Interviewer: The target is a Bacteroidota bacterium's Activator of Hsp90 ATPase homologue 1/2-like C-terminal domain-containing protein, possibly just one domain of it.

Target sequence: MAHIRLRRTIPADKSTVFDALTIQEYISGWFAPHVIATPVSGTYAAFAFDEDQHFKVLLSEIVRDEKIVWEYTGGNLDWDHSRIVFRLEETGKGKTLLTFSQSELPDTGKVDKWRNSWSNFLDQLKRFVLKELSHA

Starting nanobody: EVQLVESGGGLVQAGGSLRLFCAASGFTISNALMAWLRQAPGKRREWVALILPDDDTFYADSVKDRFTISRDNAKNTVSLQMNSLKPEDTAIYFCARILKGSGLLWGQGTQVTVSS

A model of the two together, with the target as the first chain:
């Protein structure tokens, strides 16, 4: 089994970063263009990048301003049983450390590709937060 | 040519029901990723419902348990059953297909007006 761990410091408070990770229209601003999600533990979300790249997760744990867990439940990726965790910590006035992890990945030659994709998505998240949410 | 044509919209009283239809031509819907979206005046377009190729369905929180998306492969149509309608459901409703490359094919829309 393989895992991915990434970190980003975002110059915004935890609630702003949390909202970007949980609100349906905000997720579509940095992650998948087509999203159905409700930010409530025990609900399911769907992410569609296009006809060939889509998946669904259980929102198994949501702790306001601290933690969001996506558990892969199906789609066209080989992520069966994979668990994605976003963890938020305050690291200074107006700054948040976002820790990303994805565990239970198949130990294939694809882990570096997925890490690079998540790295790009987290950079898009940071830009989205700073450009679209920090001045509203 | 490839088209989506929505129908079934109209004026309905709050608490009422309405069924929208989306006829697809130029492709078969049986394995397509299909959706309904809506746009109220002065507001952004929002996702309402999604049906995946394996027939799993997902709904916006505001319509969950009131709306049902389904497909009819024999008629090559997608439908949206809307129950317990509220004035805030007033919008133009669009049927859409999610394409490769993240684009959308969508129709002209059908107006739904819910009066109180």

Where is the site?

Designer: Mostly on the target's strands, including H34, I36, Y44 to A46 and H54 to K56, beside an acidic stretch, D50 to D52. Numbering runs sequentially along each chain, without an antibody scheme. All structures and binding effects here are computed rather than measured.

Interviewer: With the starting nanobody as the reference, what about D to A at position 56 and F to I at 58 in CDR2, plus S to P at 102 in CDR3?

Designer: They are predicted to be tolerated, leaving the reference unchanged. A56 gives up a salt bridge with target K56, and P102 a backbone hydrogen bond to target H34. I58 trades target A45 for I36, and new hydrogen bonds from binder W47 and T57 may compensate.

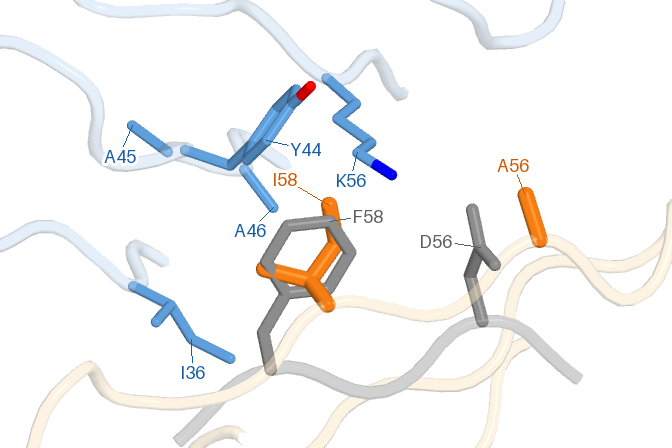
F to I at 58 and D to A at 56 near target I36, Y44 and K56, with old side chains gray, new ones orange and target residues blue. Each close-up shows one of several predicted models, with close polar atoms joined by dashes; the text counts only contacts that most of the models share.

Interviewer: And L to G at position 33 in CDR1, L to R at 50 in CDR2, and L to Q at 99 in CDR3?

Designer: The modelled interface deteriorates sharply, and the candidate cannot be placed reliably. L50 lies at the edge of target I36 and A46, a nonpolar spot that may reject arginine. L33 makes only glancing contacts, while L99 bonds to target E51 backbone to backbone.

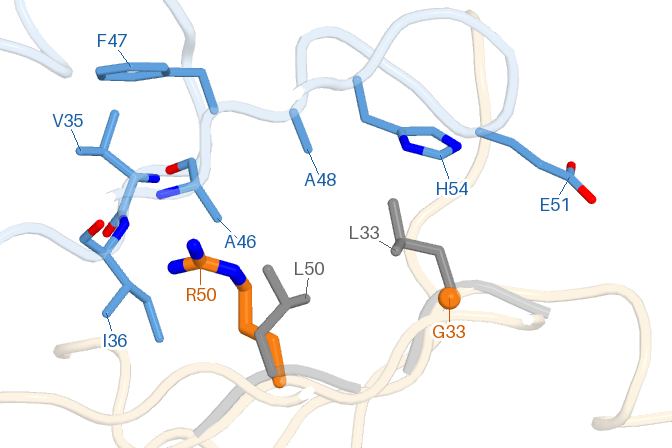
L to R at 50 and L to G at 33, laid onto the earlier pose near target I36, A46 and H54.

Interviewer: What about F to V at position 58 with K to S at 100, in CDR3?

Designer: A large predicted gain makes this the reference. V58 keeps phenylalanine's contacts with target Y44, A45, A46 and K56, and adds I36. Binder L52 now meets target H54, and T57's backbone bonds to target K56. A smaller side chain may let CDR2 settle closer, though S100 arrives too, surrendering a salt bridge with target D52.

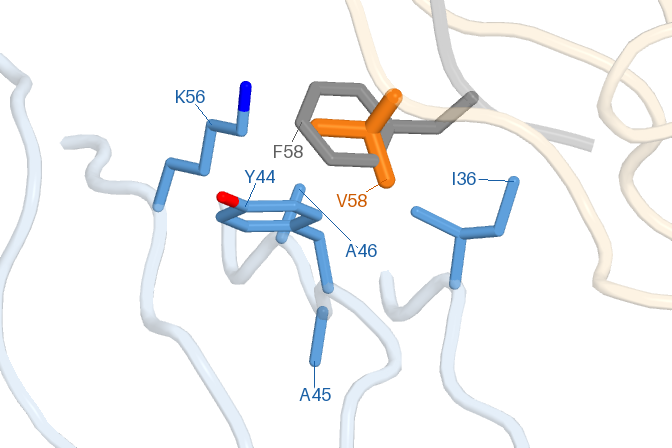
F to V at 58 among target I36, Y44, A45, A46 and K56.

Interviewer: How about V to R at position 58 and S to V at 100?

Designer: The modelled interaction gets much weaker, with no dependable placement. Arginine would bring a long, charged chain into valine's largely nonpolar patch, beside the like charge of target K56. V100 may also contribute, losing serine's hydroxyl near the acidic stretch.

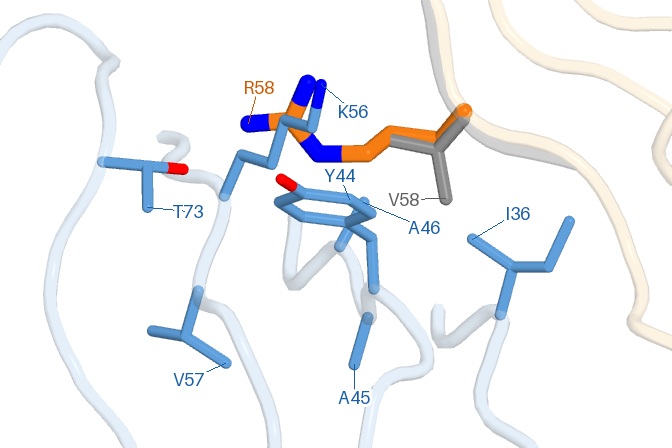
V to R at 58, laid onto the earlier pose near target I36, A46 and K56.

Interviewer: And L to F at position 52 in CDR2, with G to S at 101 in CDR3?

Designer: The modelled interface improves, and both carry forward into the reference. Where leucine reaches only target H54, the broad ring also covers A46, F55 and K56. S101, replacing a glycine that grazes target D50, touches P33 and forms backbone hydrogen bonds with H34 and F49. Either substitution could be responsible.

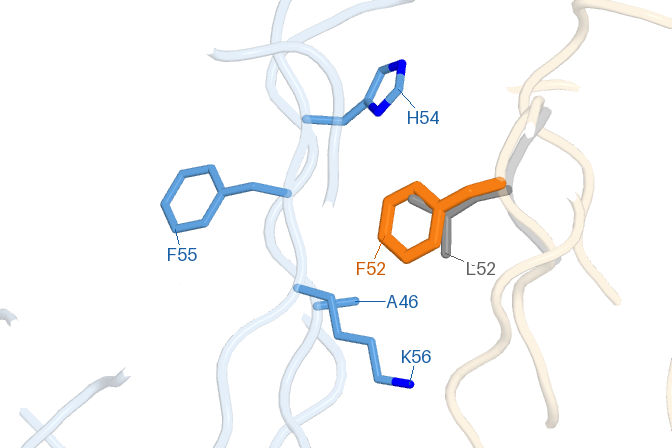
L to F at 52 against target A46, H54, F55 and K56.

Interviewer: What follows from F to E at position 52 and L to I at 104, in CDR3?

Designer: A large predicted loss, leaving no trustworthy pose. Glutamate probably cannot replace the ring's nonpolar surface, even with target K56 nearby. Isoleucine's different branching may also disturb L104's fit against target H34.

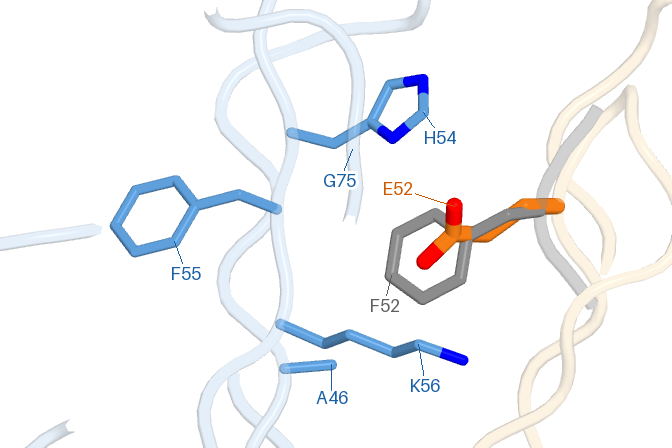
F to E at 52 near target A46, H54, F55 and K56.

Interviewer: Consider L to I at position 50, F to W at 52 and S to V at 100.

Designer: Together they are expected to hurt badly. I50 sits more firmly against target I36, and W52 hydrogen-bonds to H54, but it loses F55 and K56. Position 100 drops its backbone bond to target H34, and binder P53 leaves H54. The bulkier ring may be displacing CDR2.

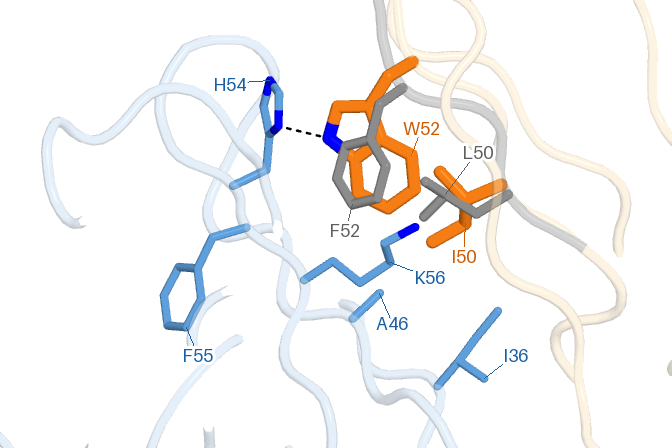
F to W at 52 and L to I at 50 near target I36, A46 and H54.

Interviewer: And V to Q at position 58 with L to N at 99?

Designer: That is predicted to be very damaging, and the binding position becomes uncertain. Glutamine puts a polar amide where valine meets target I36, A45 and A46. L99's bond to target E51 uses only backbone, so contacts alone don't reveal what asparagine does.

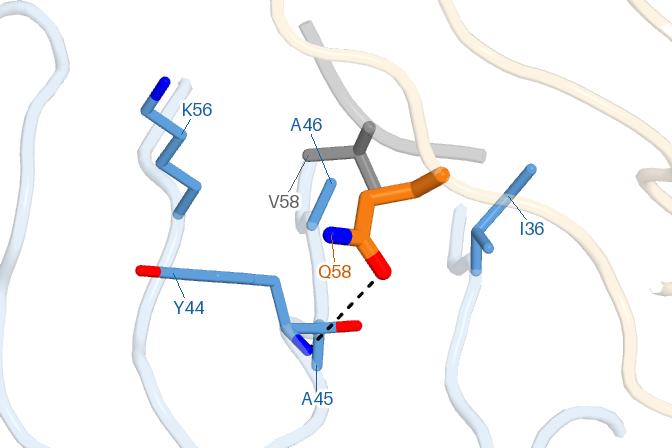
V to Q at 58 near target I36, A45, A46 and K56.

Interviewer: What about F to W at position 52 with P to N at 53?

Designer: The modelled interaction gets weaker. Tryptophan touches and hydrogen-bonds to target H54 but gives up A46, F55 and K56, while N53 lacks proline's contact with H54. Both tryptophan candidates suggest that a hydrogen bond is poor compensation for broad packing.

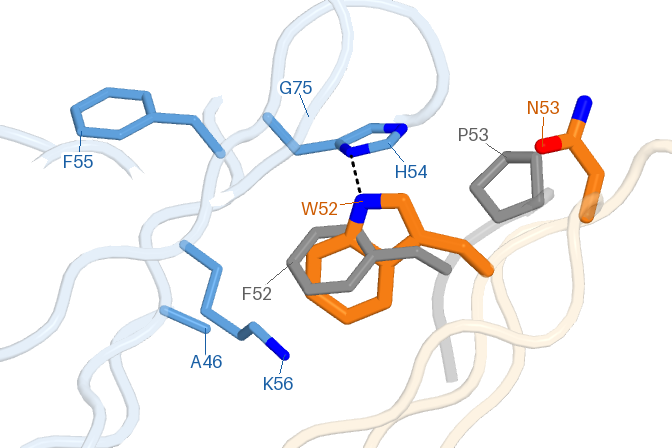
F to W at 52 and P to N at 53 near target A46, H54 and K56.

Interviewer: How do P to G at position 53, S to K at 100 and S to G at 101 fare?

Designer: They are expected to help, and this candidate becomes the reference. K100 trades serine's backbone bond to target H34 for a salt bridge with D52, plausibly a good match of charges. G101's backbone bonds to target D50 in place of serine's contacts, and binder S102 regains H34. G53 loses target H54, so that contact seems dispensable.

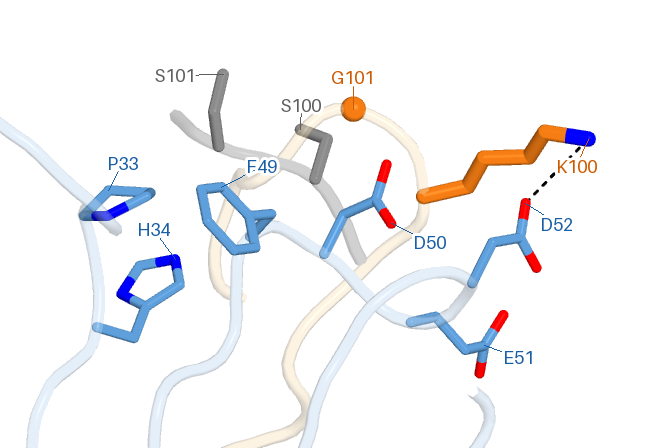
S to K at 100 and S to G at 101 near target H34, D50 and D52.

Interviewer: And F to I at position 52, Y to W at 59 in CDR2, and I to R at 98 in CDR3?

Designer: The predicted loss is large, with no reliable complex. I52 removes the ring, which in this reference also reaches target G75. R98 replaces a compact nonpolar contact with target H34 and D50, and W59 enlarges a residue that only skims I36. Their effects cannot be separated.

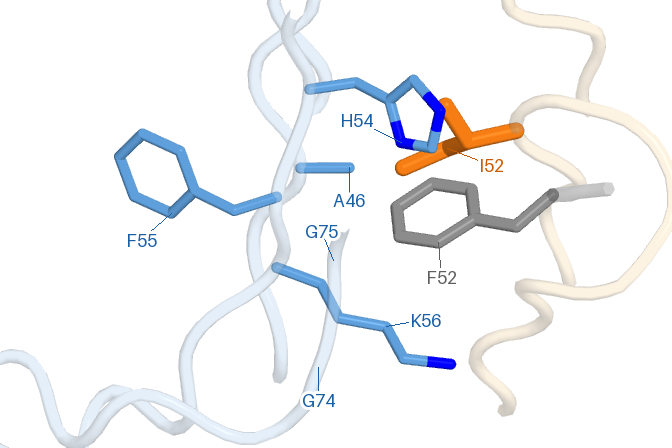
F to I at 52 near target A46, H54, F55 and G75.

Interviewer: What about G to P at position 53, G to S at 101 and G to R at 103, in CDR3?

Designer: The combination is predicted to be advantageous and becomes the reference. P53 recovers target H54, binder L33 and K100 meet E51, and S102 hydrogen-bonds to target F49's backbone. S101 and R103 hold no lasting contact, whereas the glycines respectively bond to target D50 and brush H34. Replacing glycines may stiffen the loops, but that is an inference.

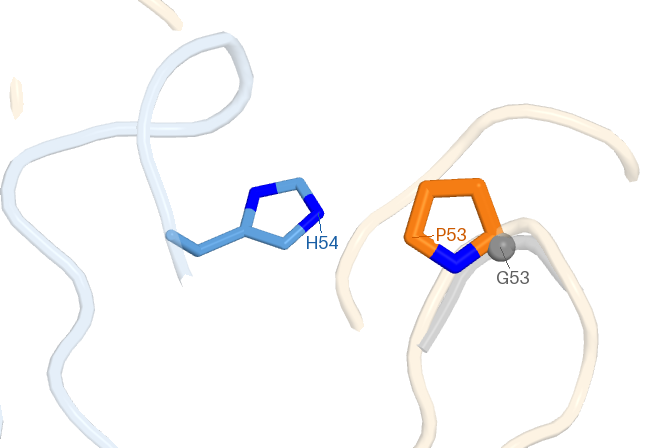
G to P at 53 beside target H54.

Interviewer: Take I to F at position 98, K to L at 100 and L to F at 104.

Designer: The modelled interface deteriorates severely, and no pose is convincing. I98 and L104 both rest against target H34, where rings may crowd each other. L100 also removes the positive charge beside target E51 and D52.

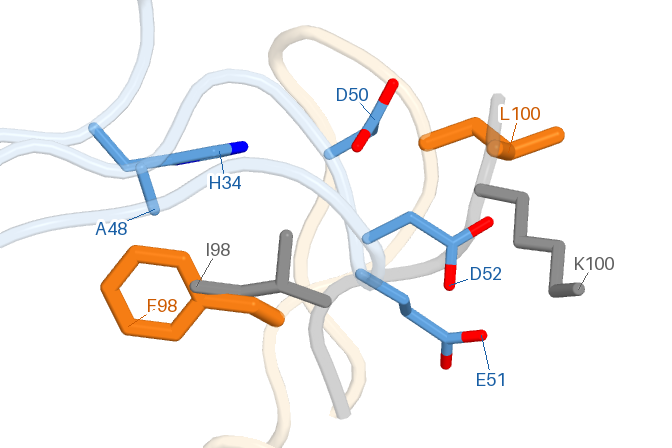
I to F at 98 and K to L at 100 near target H34, E51 and D52.

Interviewer: And F to Y at position 52 with L to S at 104?

Designer: They are expected to hurt greatly, leaving the placement unresolved. Tyrosine adds a hydroxyl that may not fit where phenylalanine meets target A46 and H54 to K56. But serine also strips away leucine's surface against target H34, so tyrosine alone cannot be blamed.

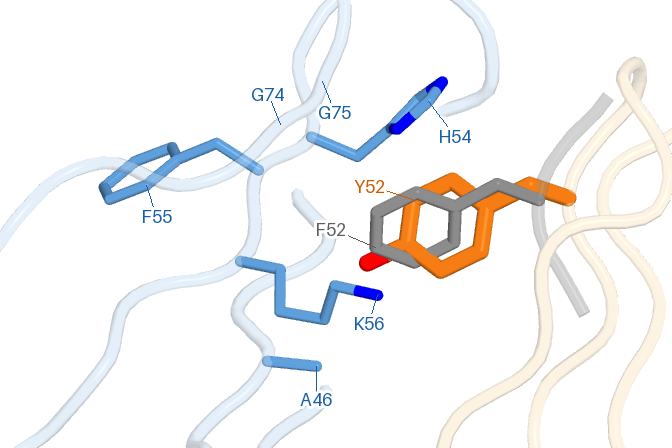
F to Y at 52 near target A46, H54, F55 and K56.

Interviewer: What about L to Y at position 33, F to M at 52 and L to V at 99?

Designer: The modelled interaction gets far weaker, without a credible pose. Tyrosine may be too bulky for L33's place against target E51 and H54, and flexible methionine lacks F52's flat face. V99 could alter the backbone that bonds to target E51.

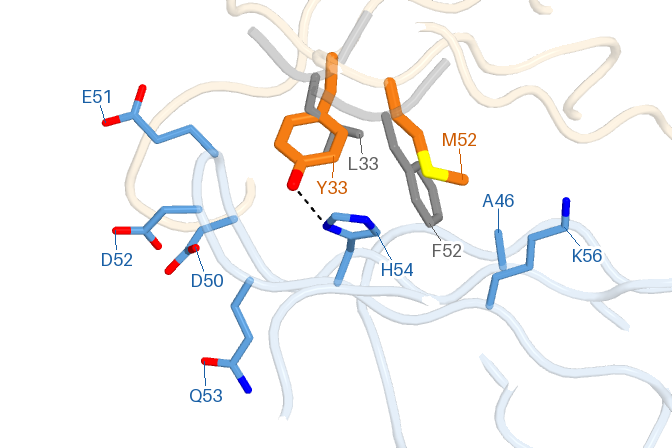
L to Y at 33 and F to M at 52 near target A46, E51 and H54.

Interviewer: Which design is best overall?

Designer: The one carrying L to F at 52, F to V at 58, G to S at 101 and G to R at 103. Its interface is confidently modelled, with a large predicted gain over the start.

Final sequence: EVQLVESGGGLVQAGGSLRLFCAASGFTISNALMAWLRQAPGKRREWVALIFPDDDTVYADSVKDRFTISRDNAKNTVSLQMNSLKPEDTAIYFCARILKSSRLLWGQGTQVTVSS

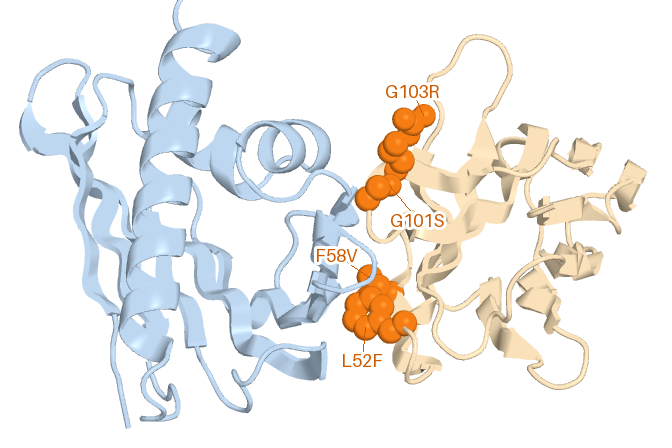
The final complex, target pale blue and binder pale orange, with side chains that differ from the start as orange spheres.

Interviewer: What does this target want from a binder?

Designer: The predictions favor phenylalanine at binder position 52, across target A46 and H54 to K56, and a compact nonpolar residue at 58, against I36, A45 and A46. Binder W47, I98 and L104 supply nonpolar surface around target H34. Charges complement the site: binder D56 faces target K56, while R97 and K100 face the acidic stretch. Backbone hydrogen bonds from binder T57, L99 and S102 complete the interface.

The predictions disfavor candidates that replace F52, put long polar or charged chains at 50 or 58, or change L33, I98, L99 or L104. Since every candidate combines substitutions, these preferences are inferred from patterns rather than isolated effects.